# A minibinder against a Kangiella NTF2 family protein

The target is a nuclear transport factor 2 family protein from Kangiella, or possibly one domain of it.

Target sequence: MSKTELSELKLNQLTPEQRLKITQDIVDDLVRALNVGNYSLVWRYFSDEFTKTMGAAEFSSLHQKVTNQYQKLRVQEQTSSRLKDGNLFEQWLISTDSSQTLSLSLELTAVKEFLVIENLSLDKA

Starting binder: NPPPPMTYAEMKAMVESMTDEELDEFYLLVHENPEELPQYAPYRDVLLFLARYEGLRRIREKRQ

Computed backbone of the complex, before any changes:
Amino acid sequence: MSKTELSELKLNQLTPEQRLKITQDIVDDLVRALNVGNYSLVWRYFSDEFTKTMGAAEFSSLHQKVTNQYQKLRVQEQTSSRLKDGNLFEQWLISTDSSQTLSLSLELTAVKEFLVIENLSLDKA
Amino acid sequence: NPPPPMTYAEMKAMVESMTDEELDEFYLLVHENPEELPQYAPYRDVLLFLARYEGLRRIREKRQ
């Protein structure tokens, strides 16, 4: 029998540092995509279920809202990361060109060896 | 006669053979405009998964 490692990500087996390395990359790509309005940069991070409500048109609308209200977003730091019922719930501090500070809330789940976004919201911090 | 069904392996190979630009266009057509590719309708969910998974795999490789 092969001892090849299974390609399944188990969230409860990751240290907080390991989770942060993964989610930092996702958040960086997401915020970059929000700033430029390019769905091609992020669709692969979205779960099947989330893409039913966050398609290309919906993402373009979110980009336009972000640009109109805040101009540019910058990732600052993760403020919380909680594992609940196999899903990862994170909050990230986002600064803006409009002097506002926002909280990016993410719900993530494991699909094979990857984390994907099940939901996101952007609110005033 | 209906065309033979695509196997999972054939779908995976097709997706893996695409350039980044082809994969992006393919994903958007299957996701946003499936009526333009009716031959893929029975496989839509599988193809979307395969495209997303391949897209994620390529991002990881580029970060090596």

Every structure described here is computed, and every gain, loss or tie in binding is an estimate rather than a measurement.

## Helix 3 and the target's acidic loops

The first mutant of the starting binder, the current lead, combines R52E, L56I and R60E. Binder R52 forms a salt bridge with target D48, hydrogen-bonds to the F46 backbone and rests against R44. L56 contacts target R44, Y45 and F114, while R60 pairs with E113 and touches F114. The mutant is predicted to underperform the lead. It docks differently, with E52 and I56 against target S40 and E60 paired with R44. Charge repulsion from D48 and E113 probably disfavors the original pose.

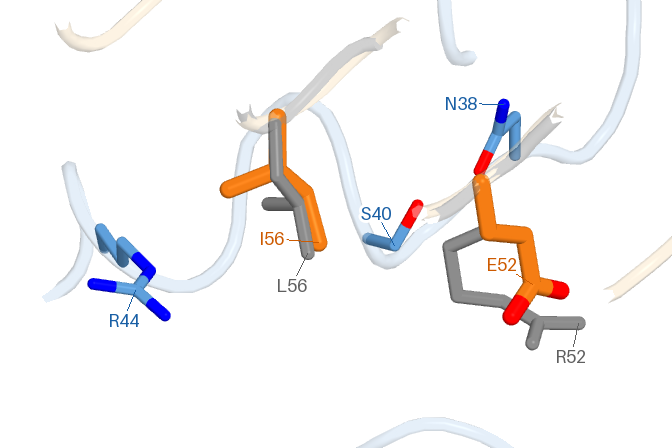
R52E and L56I near target N38, S40 and R44, with the old binder laid onto the new pose (old side chains gray, new orange, target residues blue). Each close-up shows one of several predicted models, with close polar atoms joined by dashes; the description keeps to bonds found in a majority of the models.

R52H and R60K replace the same two arginines, the partners of target D48 and E113. Computed binding comes out far weaker than for the lead, with no reliable binding mode. Lysine keeps the charge, but neither replacement has arginine's reach or its array of hydrogen-bond donors, which may matter here.

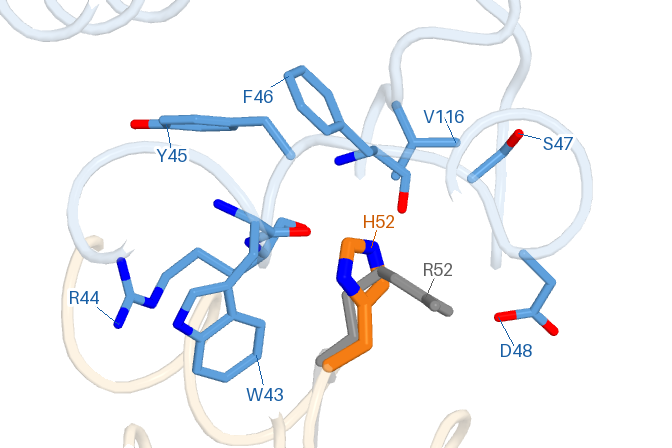
R52H on the earlier design's pose, beside target W43, R44, F46 and D48.

R52N comes with F49W, which enlarges a binder ring lying against target V111 and K112. The expected effect on affinity is strongly detrimental, and the docking is uncertain. Asparagine cannot form the D48 salt bridge, and tryptophan may fit its site poorly.

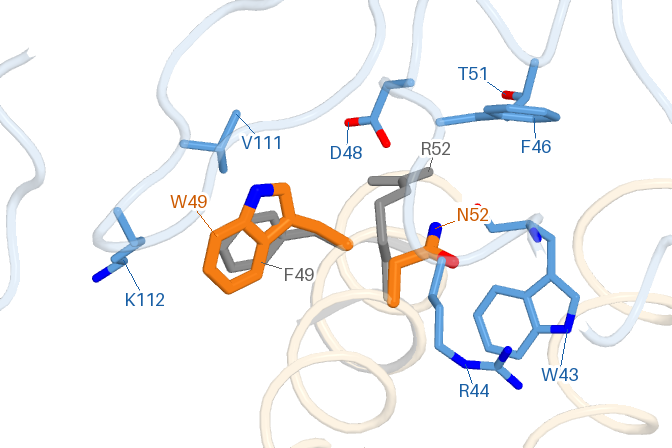
R52N and F49W on the earlier design's pose, with target D48, V111 and K112.

With R52I and R60H replacing the arginines at target D48 and E113, the modelled binder falls far behind the lead. No dependable pose emerges, plausibly because a hydrocarbon side chain and a mostly neutral ring complement those acids poorly.

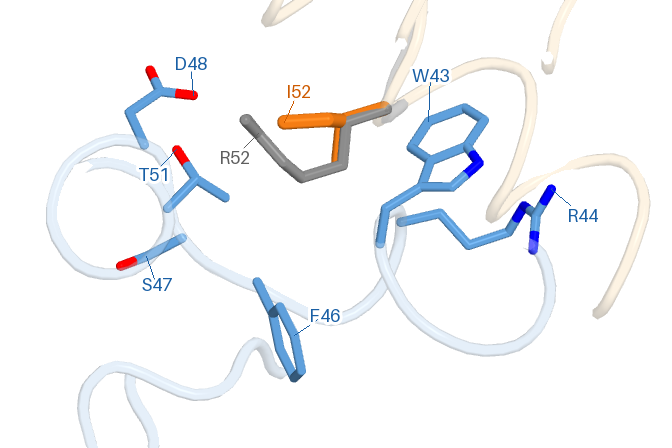
R52I on the earlier design's pose, near target F46, D48 and T51.

## Helix 2 and the surface around target W43

D24E lengthens a binder residue that hydrogen-bonds to target S40 and W43, and Y27H changes a ring that packs against W43. Predicted binding comes out far weaker, without a settled pose. The extra methylene may misplace the carboxylate, while histidine offers W43 a smaller, more polar surface.

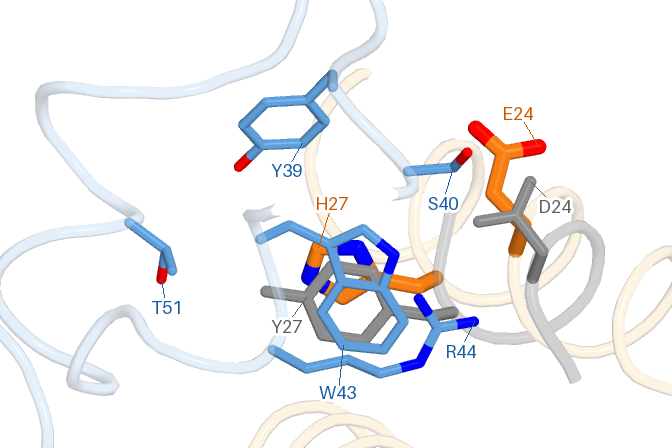
D24E and Y27H beside target Y39, S40 and W43.

The next mutant carries E32V, F49M and G55M. Binder E32 hydrogen-bonds to the backbone of target A56, F49 covers V111 and K112, and G55 grazes R44. The computed effect on affinity is heavily detrimental, and the binder's placement is unresolved. A lost hydrogen bond, a lost ring or crowding near R44 could each contribute.

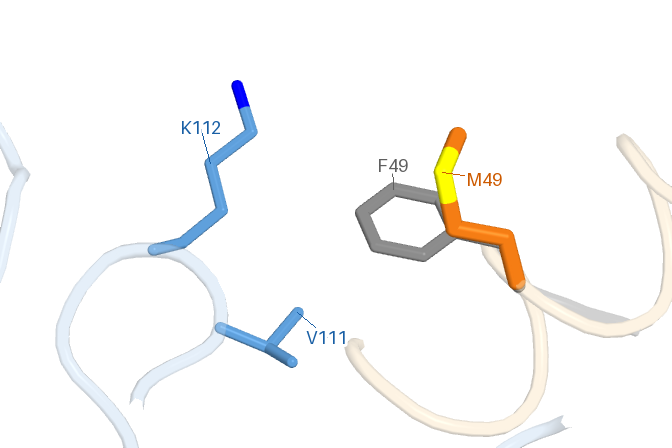
F49M on the earlier design's pose, with target V111 and K112.

Y27F removes the hydroxyl from the binder's ring at target W43, and E61A changes a residue with no lasting target contact. The mutant is predicted to match the lead, which stays in place. F27 still packs against W43 and A61 makes no steady contact, suggesting that the hydroxyl is dispensable.

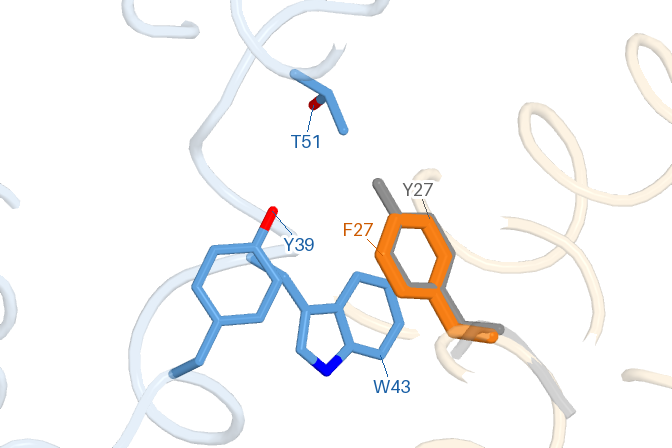
Y27F beside target Y39, W43 and T51.

## The charged and small residues of helix 3

R52F and R60Q put neutral side chains in place of the arginines paired with target D48 and E113. Modelled binding comes out far weaker than for the lead, and no convincing complex forms. Removing both salt bridges is the likely cause.

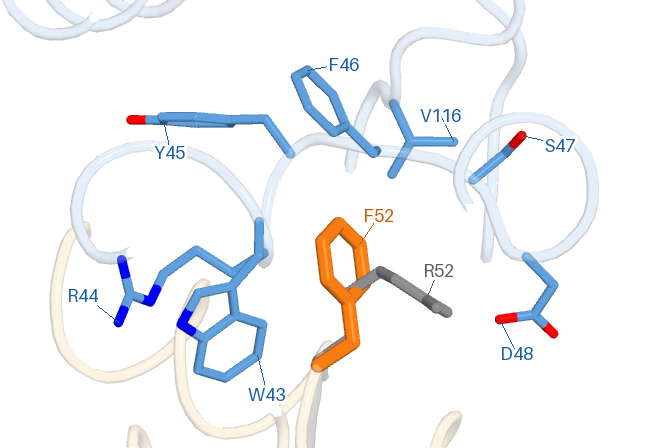
R52F on the earlier design's pose, near target W43, F46 and D48.

D24L, R60E and R63E alter the binder's hydrogen-bond partner for target S40 and W43, its bridge to E113, and its bridges to D25 and D29. The predicted effect on affinity is severely detrimental, with no trustworthy pose. Leucine's side chain cannot hydrogen-bond, and both glutamates would probably be repelled by the target's acids.

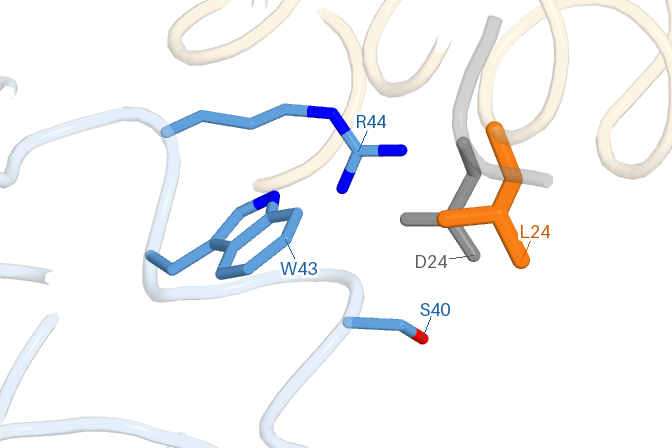
D24L beside target S40, W43 and R44.

A51L and G55A enlarge two small binder residues, the first against target W43 and the second just brushing R44. In the model, the mutant roughly matches the lead and is not carried forward. L51 keeps the W43 contact and A55 packs against W43 and R44. Binder E32 gains packing on target A56, while I59 loses it on Y45. There seems to be room for modest bulk, but no net reward.

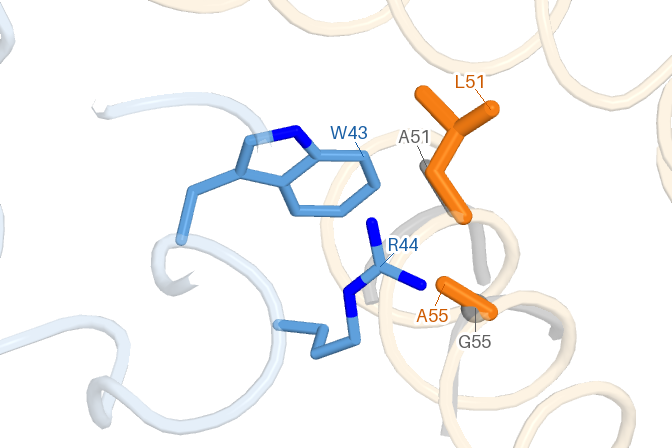
G55A and A51L beside target W43 and R44.

## Helix 1 and the edges of the interface

Y8E changes a helix 1 residue with no steady target contact, and R57L changes one that only skims target F114. Predicted binding comes out stronger, and this mutant becomes the current lead. E8 now touches target M1 and L57 packs against F114, although R60 loses its packing on E113. Either new contact could explain the gain.

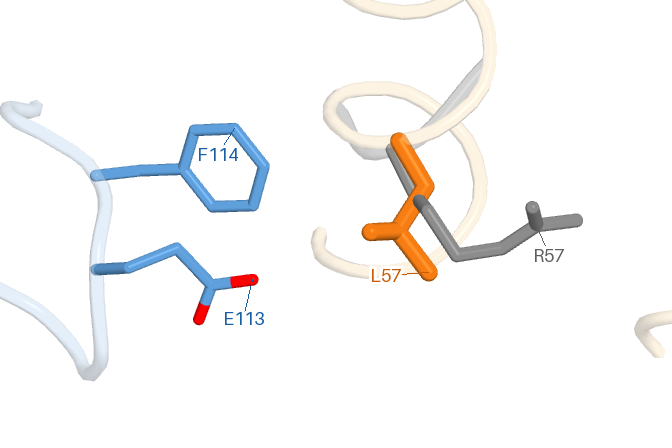
R57L beside target E113 and F114.

The next mutant adds K12E, Y27F and I59T. Binder K12 has no persistent target contact, Y27 lies against target W43, and I59 packs against R44 and Y45. The expected effect on affinity is beneficial, so all three swaps enter the lead. E12 stays clear of the target, F27 keeps W43, and T59 hydrogen-bonds to R44. New hydrogen bonds also link the binder's G55 backbone to R44 and its R52 to target T51. As Y27F was part of a neutral mutant earlier, this polar network is a plausible source, though K12E may contribute.

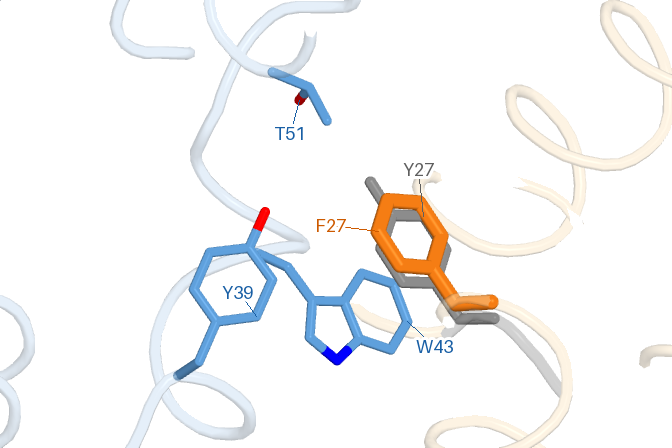
Y27F with target Y39, W43 and T51.

## Packing and salt bridges in the central site

L23G and L28D remove binder leucines from target W43 and Y39, while R52K replaces the arginine now engaging W43, F46, D48 and T51. The mutant is predicted to underperform the lead by a wide margin, with no well-defined pose. Two aromatics lose hydrophobic cover, glycine may loosen helix 2, and lysine probably cannot reproduce all of arginine's hydrogen bonds.

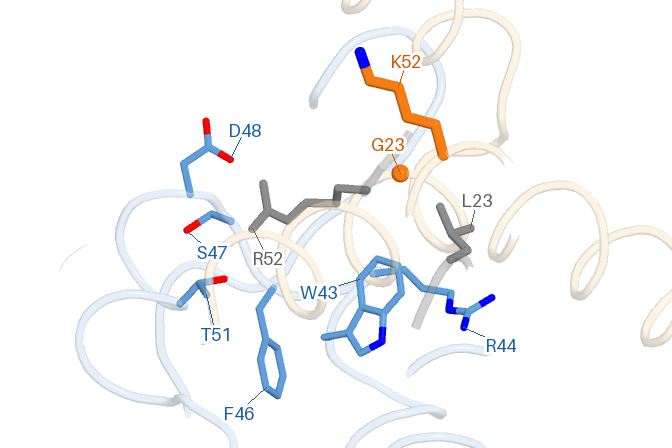
R52K and L23G on the earlier design's pose, near target W43, F46, D48 and T51.

E16Q neutralizes a binder residue paired with target K3, and L56I reshapes the one packed among R44, Y45 and F114. Computed binding comes out far weaker, and the docking becomes unreliable. Both mutants containing L56I lose ground, so branching near the backbone may suit this site poorly, but the lost K3 salt bridge could also be responsible.

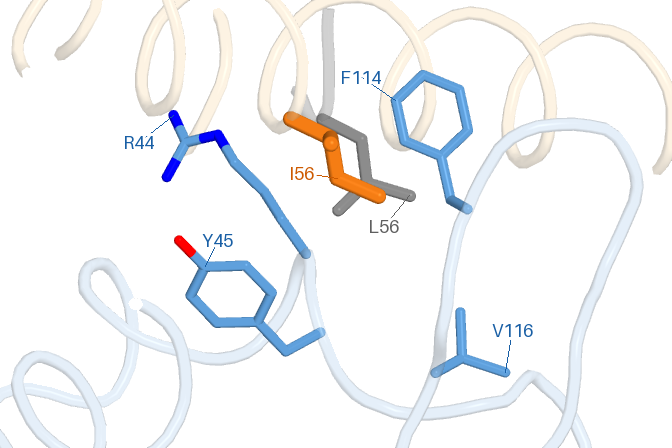
L56I among target R44, Y45, F114 and V116.

E54Q, at a position without steady target contact, accompanies R63D. Binder R63 bridges target D25 and D29 and hydrogen-bonds to Y45 and the D25 backbone. The modelled effect on affinity is sharply detrimental, with no credible pose. An acid facing two aspartates is the likelier culprit, consistent with the mutant containing R63E.

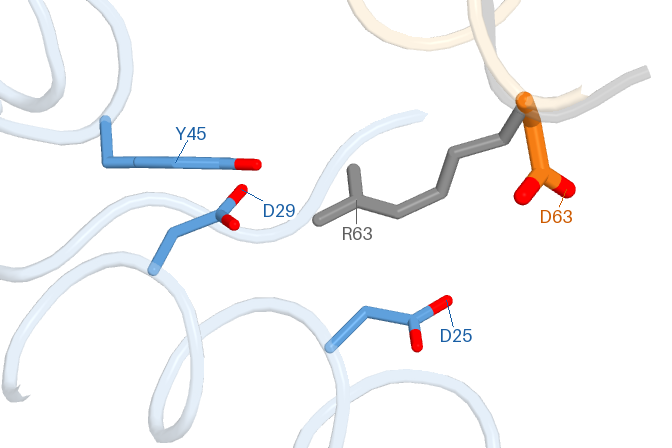
R63D beside target D25, D29 and Y45.

## The flanks at target F114 and T51

Y53A comes with E54K. Binder Y53 packs against target L6, K112, E113 and F114 and hydrogen-bonds to E113, whereas E54 makes no regular contact. The mutant is expected to fall far short of the lead. A53 only grazes L6 and F114, and K54 gains no steady partner, so the loss of the ring and its hydroxyl probably dominates.

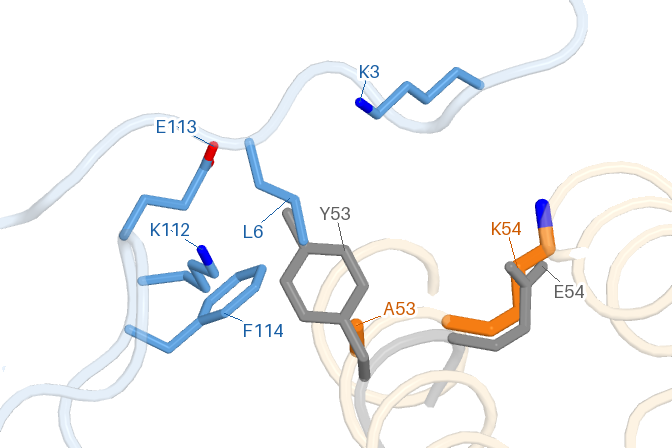
Y53A and E54K with target K3, L6, K112, E113 and F114.

H31N replaces a binder histidine that rests on target T51 and hydrogen-bonds to its backbone, and L57K replaces the leucine on F114. Predicted binding comes out stronger, and both swaps are kept. N31 only lightly touches target Y39 and T51, while K57 still packs against F114, presumably through its aliphatic stem. These contacts do not explain the gain.

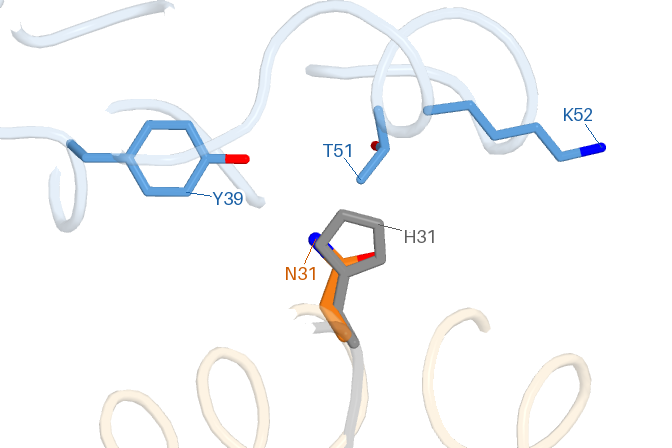
H31N beside target Y39, T51 and K52.

## What the target wants from a binder

The best design overall differs from the start by Y8E, K12E, Y27F, H31N, R57K and I59T. It is predicted to bind far better than the starting binder, through a confidently modelled interface.

Final binder: NPPPPMTEAEMEAMVESMTDEELDEFFLLVNENPEELPQYAPYRDVLLFLARYEGLKRTREKRQ

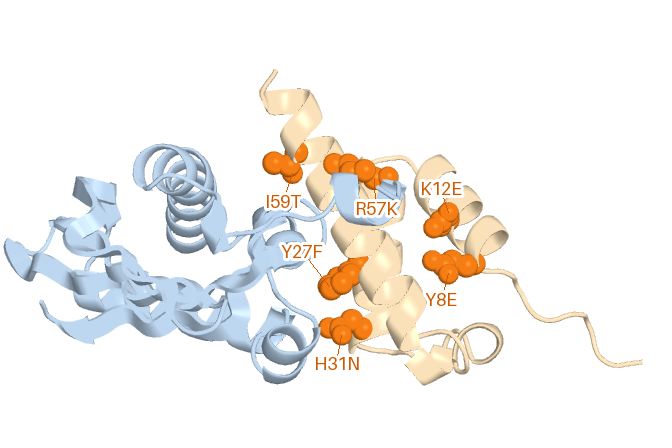
The final complex, with the target pale blue, the binder pale orange and side chains that differ from the start as orange spheres.

The predictions favor arginines at binder positions 52, 60 and 63, facing target D48, E113 and the D25/D29 pair, respectively. Every mutant that replaces one fares worse, although each carries more than one swap.

They also favor covering the target's aromatics. Binder L23, an aromatic ring at 27 and A51 surround target W43, L28 meets Y39, and Y53 and L56 pack against F114, with F49 nearby on V111 and K112. Position 57 accepts leucine or lysine against F114. Hydrogen bonds complete the interface: binder D24 to target S40 and W43, E32 to the A56 backbone, and T59 and the G55 backbone to R44.

Modest extra bulk at binder positions 51 and 55 appears tolerated but unrewarded. The changes to avoid, on these predictions, are acids opposite the target's acids, substitutes for the three arginines, truncation of Y53 or the helix 2 leucines, and possibly isoleucine at 56.